The starting design is an antibody Fv that sits against a GCN5 family acetyltransferase from Enterobacteriaceae. Its heavy-chain loops cover a largely helical patch of the target, and CDR-L1 lies alongside them.

Target sequence: MSVVSNRGGRSLGAARTFVVCKRDTKQVVGFYSLATGSVNHVEAMGSLRRNMPDPIPVIILARLAVDVSYRGQGLGADLLHDAVLRCYRVAENIGVRAIMVHALTEEAKNFYLHHGFKASQTQERTLFLKLPQ

Starting design: VH: QVQLVQSGAEVKKPGSSVKVSCKASGGSFKAYAFSWVRQAPGQGLEYLGYILPFLGVTNYNEKFKGRVTITADKSTSTAYMELSSLRSEDTAVYYCARDTNGDSYYRGSLAVWGQGTMVTVSS VL: DVVMTQSPLSLPVTLGQPASISCRSSQSLYSLLYHNRLNWFQQRPGQSPRRLIYKGSNRDSGVPDRFSGSGSGTDFTLKISRVEAEDVGVYYCMQNLQPPLTFGQGTKLEIK

Folding the sequences together gives this model.
């Protein structure tokens, strides 16, 4: 129902987790997590590293997951779009340059590619989405 | 307050192409979907497609069989719609529209509309 | 494609009386993240469409409170509590759950 999660709710450091629950319940059926990070120029695609510090400051989309019973309903794409828009708002005020994600499977990689992410040339399952400066 | 200003009316011959522009002012261009909708004389509203400038992702109505191309120029805050292989039934007012509410802006909820661009296709 | 069906298509109303327009979708428009993906638009004669309602029931800024949206899932209603002369025009519902975005046929509201 709501995407907004309690900030600071995880004990795993700087990550923030955003959840969506089954209608009128507290049962989580989808989520994603955002954290800060950086990537070296060696690992970045060329357009990303141009005129940038080394390492390049990024937002890590650490996890994005949808309950198996809710697959095929567009929830994954909705969660990704929510994450990207949240990152765009962050980038308006803080010097982060890209969203980085590590895809655990080839299927996940294809999902991110379909949504405009571009694969790293040096790490097979690492993908980036450039943020506006 | 966001404003969308479209390019002027056009008269085209069948088989040609038209490219309509939509310039946004007074708000963030990159954060919201830009959609294109048309209305033939005396008819209802028909969706053509959208672009999400921050993702670079487009979506098109399959009815047009690849005749429509939607692009955006972030440096000028302008979205474009190009319709090729024009037919007389493509005569319509073409509208651009975009969102202003963060909770509603992906896939086009059409919060703000341009003034419309009349495209007339005649031999 | 999601089919959007409006009724009535023509709605003559006496000034000061209520009006109600129905919109039905061929599938549920509810999404867990963004709720009901249903919008209402007003197009006055000779003008661009204007969004009145988003997410099924949220009134846009500057829209008079005599306009209200209700419903969920597949059945939605736009109500005008007291019709005024300026309300003349064509009203459209539209789903933005999935592409292609689709509109109802339109309801022409006229003053009797």
């Amino acid at each position: 129902m709501s995407v907004v999660s309690n900030r600071g709710g995880r004990s795993l450091g700087a990550a923030r987790t955003f959840v969506v629950c089954k209608r009128d319940t507290k049962q989580v059926v989808g989520f994603y997590s955002l954290a800060t990070g950086s990537v070296n120029h060696v690992e970045a695609m060329g357009s990303l590293r141009r005129n940038m510090p080394d390492p390049i400051p990024v937002i890590i989309l650490a996890r994005l997951a949808v309950d198996v019973s809710y697959r095929g309903q567009g929830l994954g794409a909705d969660l990704l779009h929510d994450a990207v828009l949240r990152c765009y708002r962050v980038a308006e005020n803080i010097g982060v340059r890209a969203i980085m994600v590590h895809a655990l499977t080839e299927e996940a990689k294809n999902f991110y590619l379909h949504h405009g992410f571009k694969a790293s040339q040096t790490q097979e399952r690492t993908l980036f989405l450039k943020l506006p400066q | 307050q966001v404003q969308l200003v479209q390019s002027g009316a056009e008269v085209k011959k069948p088989g040609s192409s038209v490219k309509v522009s939509c310039k946004a002012s007074g708000g963030s261009f990159k954060a919201y979907a830009f959609s294109w909708v048309r209305q033939a004389p005396g008819q209802g509203l028909e969706y053509l497609g959208y672009i999400l400038p921050f993702l670079g992702v487009t979506n098109y109505n399959e009815k047009f069989k690849g005749r429509v191309t939607i692009t955006a120029d972030k440096s000028t805050s302008t979205a474009y719609m190009e319709l090729s292989s024009l037919r007389s039934e493509d005569t319509a007012v073409y509208y651009c529209a975009r969102d202003t509410n963060g909770d509603s802006y992906y896939r086009g909820s059409l919060a703000v509309w341009g003034q419309g661009t009349m495209v007339t296709v005649s031999s | 494609d999601v089919v959007m069906t409006q009724s009535p298509l023509s709605l003559p109303v006496t000034l000061g009386q209520p009006a109600s327009i129905s919109c039905r979708s061929s599938q549920s428009l509810y999404s867990l993240l963004y709720h009901n993906r249903l919008n209402w638009f007003q197009q006055r004669p000779g003008q661009s469409p204007r969004r009145l309602i988003y997410k099924g029931s949220n009134r846009d800024s500057g829209v008079p409170d005599r306009f209200s949206g209700s419903g969920s899932g597949t059945d939605f209603t736009l109500k005008i509590s007291r019709v005024e002369a300026e309300d003349v025009g064509v009203y459209y519902c539209m789903q933005n759950l999935q592409p292609p975005l689709t509109f109802g046929q339109g309801t022409k509201l006229e003053i009797k």

All structures and outcomes here are computed, and none has been checked by experiment. Binder residues carry H: for the heavy chain or L: for the light chain, and residues without a prefix belong to the target. Numbering runs sequentially along each chain.

In CDR-H2, H:Phe54 rests against Val84 and Tyr88, H:Leu55 against Leu129, and H:Val57 against His115. CDR-H3 meets Asp78 through a hydrogen bond from H:Tyr106 and a salt bridge from H:Arg107. CDR-L1 also reaches Asp78, along with Met1, Arg23, Tyr70 and Leu79.

According to the prediction, the H:S28D design binds the target worse than the starting design. H:Ser28, in CDR-H1, only grazes Glu92, and with aspartate there the binder has no reliable placement. Repulsion between two neighbouring carboxylates is a plausible cause, though the uncertain structure cannot confirm it. Serine stays.

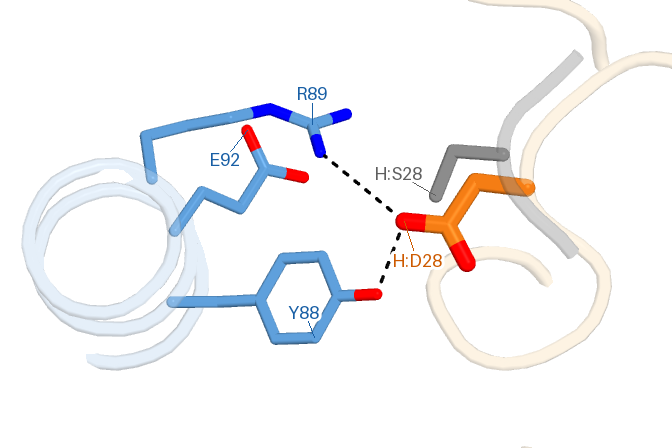
H:S28D near target Tyr88, Arg89 and Glu92, with the old side chain in gray, the new one in orange and target residues in blue. Each close-up shows one of several predicted models, with close polar atoms joined by dashes; the discussion ignores those that don't recur across predictions.

Relative to the starting design, H:F54L + H:Y106R strengthens the predicted association. H:Leu54 keeps the phenylalanine's contacts with Val84 and Tyr88. H:Arg106 lies against Asp78 and His81 as the tyrosine does, but forms a salt bridge with Asp78, touches Ala77 and hydrogen-bonds to the Gly74 backbone. Meanwhile H:Arg107 gives up its own bridge to Asp78, and H:Leu55 leaves Leu129. This comparison cannot divide the credit, and both mutations are carried forward.

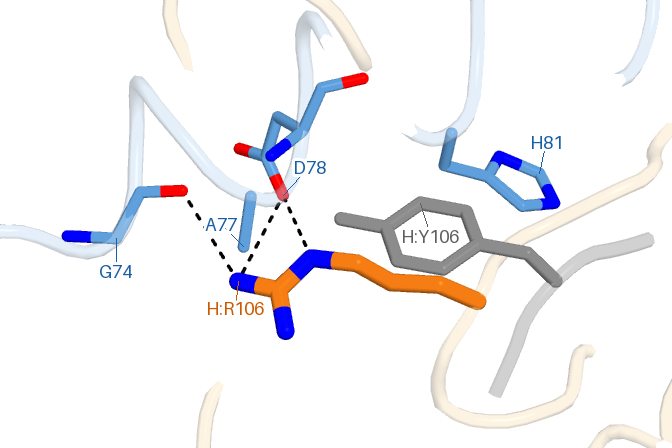
H:Y106R with target Gly74, Ala77, Asp78 and His81.

For H:S28Y + H:L55N, the computed verdict is a greatly impaired binder compared with the best design so far. Beforehand, H:Ser28 just brushes Tyr88 and Glu92, while H:Leu55 lies against Val84 and His115 and shares a backbone hydrogen bond with Gly116. Afterwards no dependable arrangement emerges. A polar amide may suit the leucine's site poorly, or the tyrosine may crowd the rim. Neither mutation is kept.

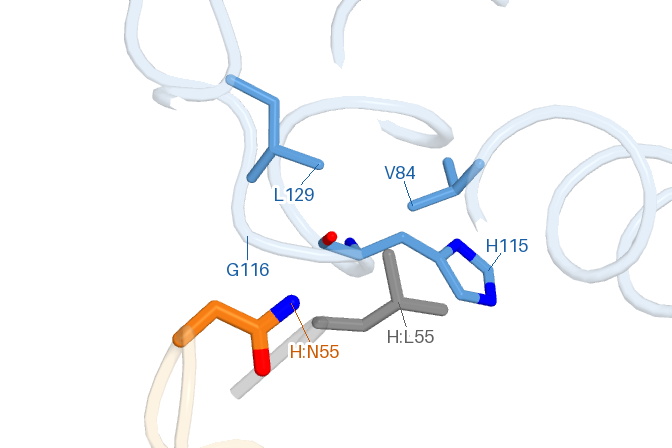
H:L55N, laid onto the earlier design's pose, with target Val84, His115, Gly116 and Leu129.

Following L:Y30W, the target is expected to be bound better than by the best design so far. Both aromatic residues lean on Arg23 from CDR-L1. The broader indole may offer more surface to the arginine, although no new contact partner explains the gain. Tryptophan is carried forward.

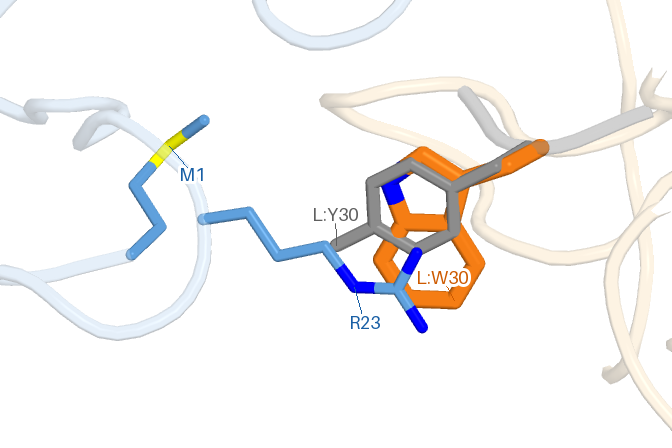
L:Y30W with target Met1 and Arg23.

The prediction has the L:L33Q design binding far worse than the best design so far. L:Leu33 nestles against Met1, Asp78 and Leu79, whereas the glutamine design cannot be placed with confidence. Burying an amide beside methionine and leucine probably costs hydrogen bonds to water without replacing them. Leucine stays.

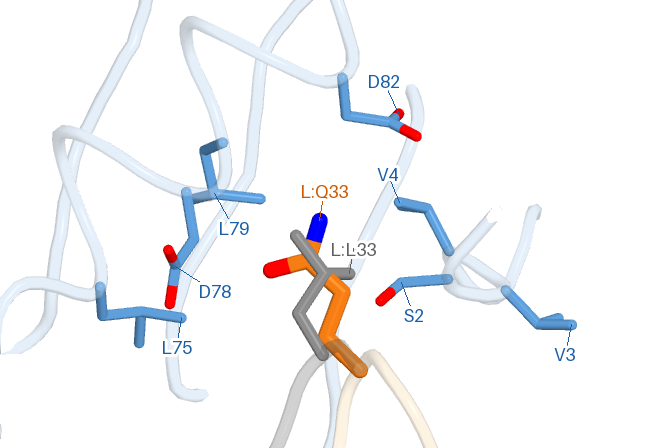
L:L33Q with target residues including Val3, Leu75, Asp78 and Leu79.

Relative to the best design so far, H:K30I strengthens the modelled association. The lysine in CDR-H1 hardly reaches Tyr88, while isoleucine settles against it, a natural pairing of hydrocarbon and aromatic ring. The binder also shifts: the H:Ala31 backbone hydrogen-bonds to His81, H:Ser104 bonds to Asp78, and H:Tyr105 meets Ala77. The bonds to Gly116 and Gly74 disappear, as does the contact of H:Arg106 with Ala77. The gain may therefore reflect the whole rearrangement. Isoleucine is kept.

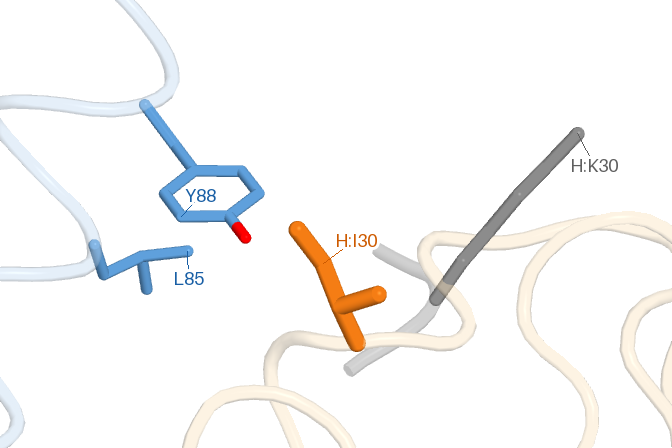
H:K30I with target Leu85 and Tyr88, the old binder laid onto the new pose.

For H:L54F, which restores the starting residue, the predicted verdict is a much poorer binder than the best design so far. Leucine contacts Val84, Leu85 and Tyr88, and phenylalanine adds His81. However, the binder moves, gaining a hydrogen bond from H:Asn101 to Arg89 but losing those from H:Ala31 to His81 and H:Ser104 to Asp78. The ring seems too bulky for this seating against the helix. Leucine stays, now supported by a comparison at this position alone.

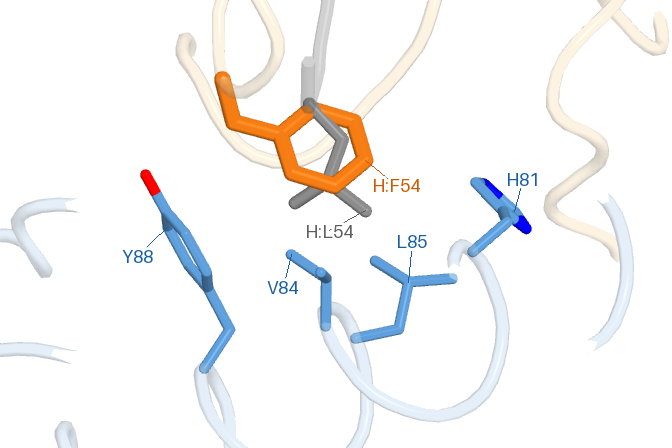
H:L54F with target His81, Val84, Leu85 and Tyr88.

Following H:Y105L, the target is predicted to be bound far worse than by the best design so far. The CDR-H3 tyrosine lies over Ala77 and His81 and hydrogen-bonds to His115. Leucine touches only Met1, and the neighbouring bond from H:Ser104 to Asp78 is lost. With neither a flat ring nor a hydroxyl, leucine apparently cannot fill this partly polar site. Tyrosine is retained.

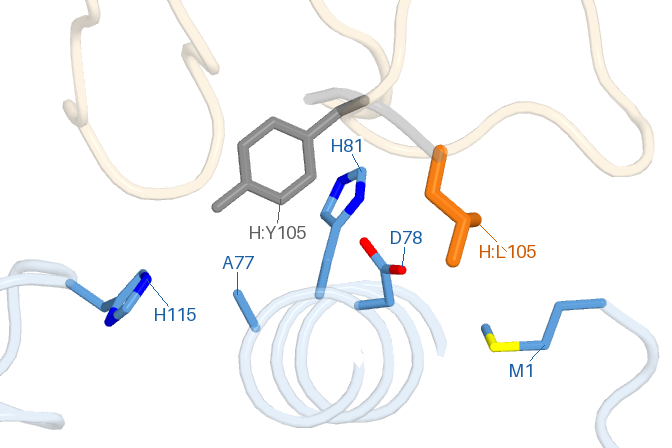
H:Y105L with target Met1, Ala77, Asp78, His81 and His115.

According to the prediction, the L:L32E design binds better than the best design so far. Leucine simply rests on Tyr70, whereas glutamate hydrogen-bonds to it and forms a salt bridge with Lys22. A positive charge next to a hydrogen-bond donor suits a carboxylate, which likely explains the gain. Glutamate is carried forward.

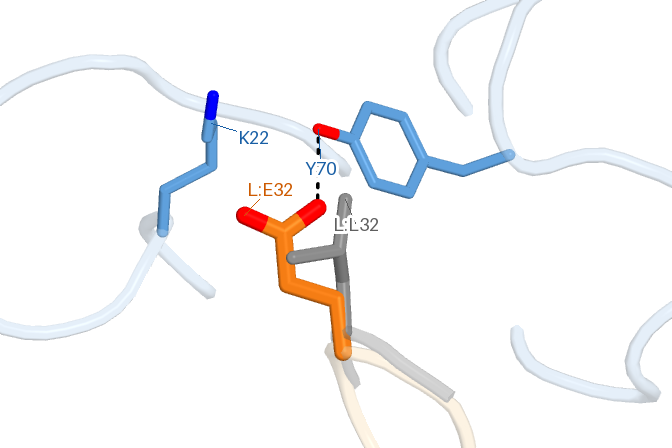
L:L32E with target Lys22 and Tyr70.

Compared with the best design so far, L:Y34R greatly weakens the computed association. Tyrosine both presses against Asp78 and hydrogen-bonds to it. Arginine makes a salt bridge there and a bond to the Gln73 backbone, but L:Glu32 loses its bond to Tyr70. The new charge pair may not repay that loss, the missing ring and the cost of stripping water from arginine. Tyrosine stays.

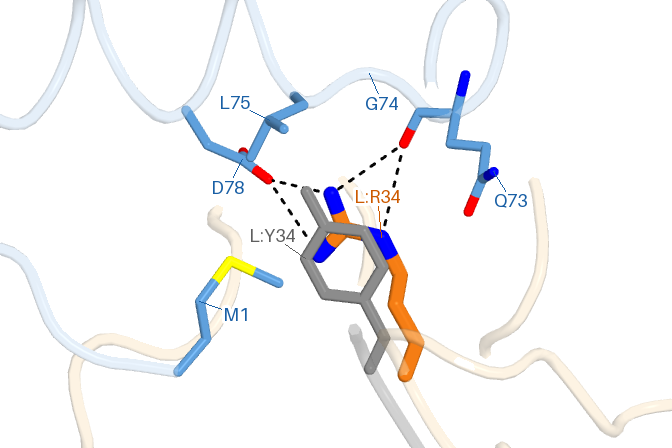
L:Y34R with target Met1, Gln73, Gly74, Leu75 and Asp78.

For H:L55Y, the modelled verdict is an impaired binder relative to the best design so far. Tyrosine keeps the leucine's contacts with Val84 and His115 and extends to His81. H:Arg106 regains Gly74 and its salt bridge to Asp78, while H:Tyr105 leaves Ala77. The larger side chain may disturb the fit of CDR-H3 by more than the added contacts are worth. The mutation is dropped.

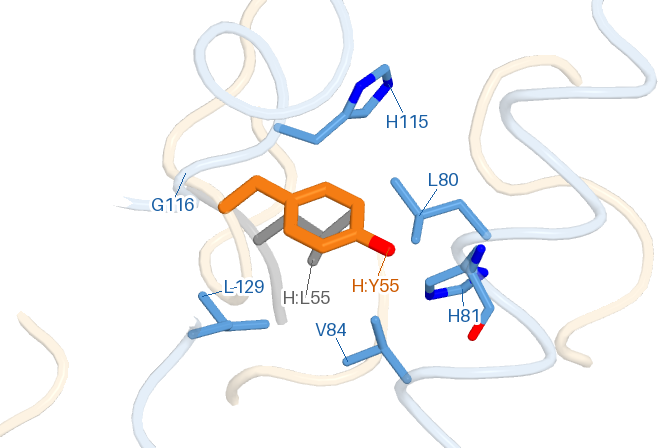
H:L55Y with target residues including His81, Val84 and His115.

Following H:R107K, the target is expected to be bound about as well as by the best design so far. Either side chain donates a hydrogen bond to the Gln73 backbone, and in the lysine design L:Tyr34 also touches Gln73. Both long, basic residues appear able to do this job. With no clear gain, arginine remains.

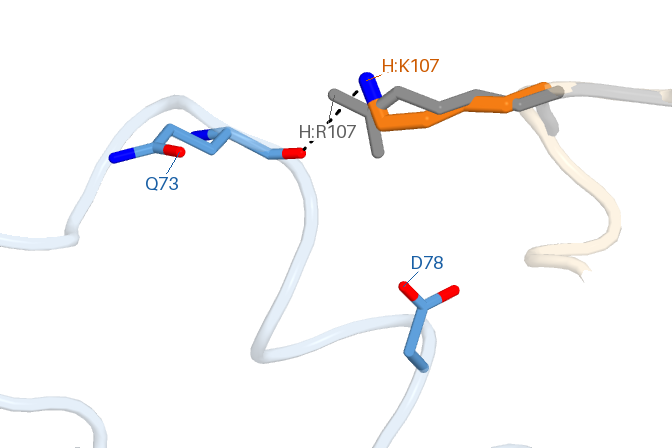
H:R107K with target Gln73 and Asp78.

The H:L55H design is predicted to bind far worse than the best design so far. Histidine meets Val84 and His115 as leucine does and adds Leu80, so the contacts alone do not explain the drop. One possibility is that a polar imidazole is costly to bury among these mostly nonpolar neighbours. Leucine is retained.

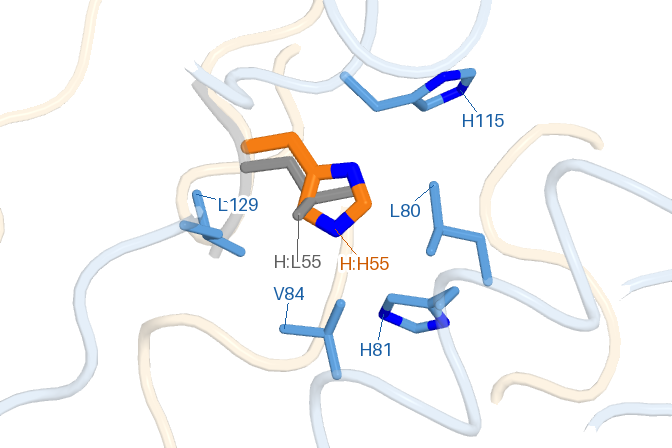
H:L55H with target Leu80, His81, Val84, His115 and Leu129.

Relative to the best design so far, L:L33D sharply weakens the predicted association. At this stage L:Leu33 lies against Tyr70 and Leu75, and its backbone hydrogen-bonds to that of Met1. Aspartate holds no lasting contact, probably because its charge favors water over this nonpolar patch. The binder shifts, and although H:Arg106 bridges to Asp78, the hydrogen bonds from H:Arg107 to Gln73, L:Glu32 to Tyr70 and L:Tyr34 to Asp78 all break. Leucine stays.

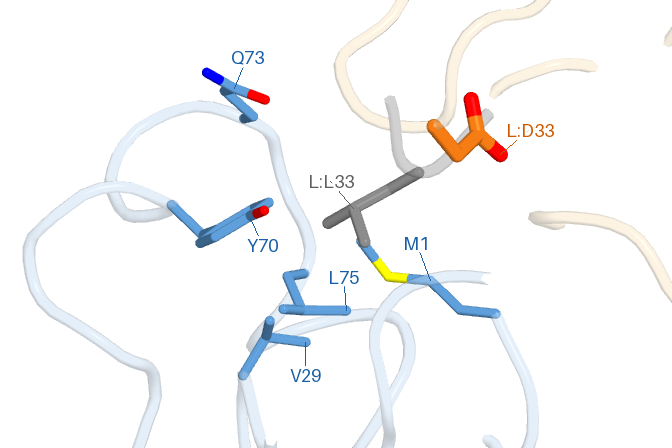
L:L33D with target Met1, Val29, Tyr70, Gln73 and Leu75.

For H:L55I, the computed verdict is a weaker binder than the best design so far. Isoleucine keeps His115 but trades Val84 for Leu129, and H:Val57 loses its hold on His115. Since leucine and isoleucine are alike in size and hydrophobicity, the position of the branch seems to matter. The mutation is not kept.

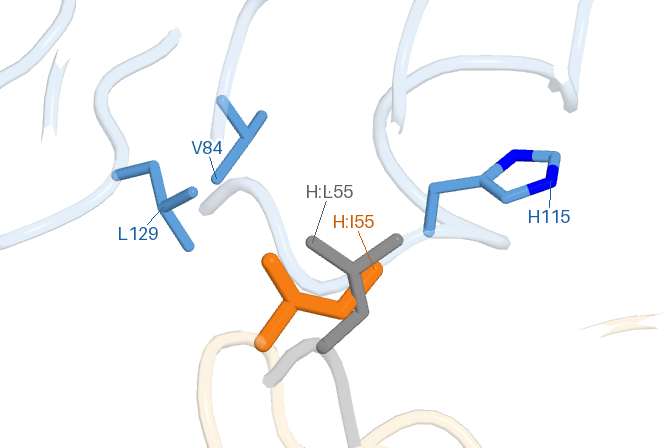
H:L55I with target Val84, His115 and Leu129.

Following H:S104T, the target is expected to be bound worse than by the best design so far. Serine hydrogen-bonds to Asp78, whereas threonine merely touches it, and H:Leu54 loses contact with Leu85. The extra methyl group may turn the hydroxyl away from the carboxylate. Serine stays.

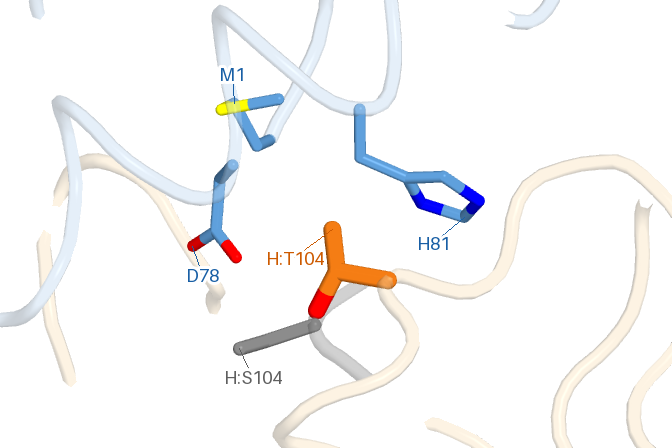
H:S104T with target Met1, Asp78 and His81.

The best design overall carries H:K30I + H:F54L + H:Y106R + L:Y30W + L:L32E. It is predicted to bind far better than the starting design, and its interface is modelled with confidence.

Final design: VH: QVQLVQSGAEVKKPGSSVKVSCKASGGSFIAYAFSWVRQAPGQGLEYLGYILPLLGVTNYNEKFKGRVTITADKSTSTAYMELSSLRSEDTAVYYCARDTNGDSYRRGSLAVWGQGTMVTVSS VL: DVVMTQSPLSLPVTLGQPASISCRSSQSLWSELYHNRLNWFQQRPGQSPRRLIYKGSNRDSGVPDRFSGSGSGTDFTLKISRVEAEDVGVYYCMQNLQPPLTFGQGTKLEIK

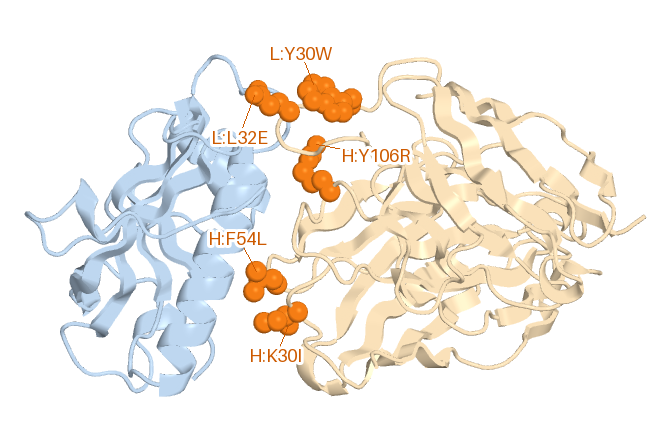
The whole final complex, with the target in pale blue, the binder in pale orange and side chains that differ from the start as orange spheres.

Against this target, the predictions favor aliphatic side chains of the proper shape over Val84, Leu85, Tyr88 and His115. H:Ile30, H:Leu54 and H:Leu55 cover that surface, with H:Val57 alongside. They also favor a ring at H:Tyr105, over Ala77 and His81, and a nonpolar L:Leu33 against Tyr70 and Leu75.

Among the polar contacts, they favor hydroxyls from H:Ser104 and L:Tyr34 at Asp78, a carboxylate from L:Glu32 at Lys22 and Tyr70, and either arginine or lysine at H:107 for the Gln73 backbone. Tryptophan is preferred to tyrosine at L:30, although it is not among the final interface contacts. Neither is H:Arg106, whose contribution is never tested alone.

The predictions argue against rings at H:54 and H:55, beta-branching at H:55 and H:104, polar or acidic residues at L:33, leucine at H:105, aspartate at H:28 and arginine at L:34. They also caution against pursuing a salt bridge to Asp78 for its own sake, since several designs gain one, lose neighbouring contacts and are expected to bind worse.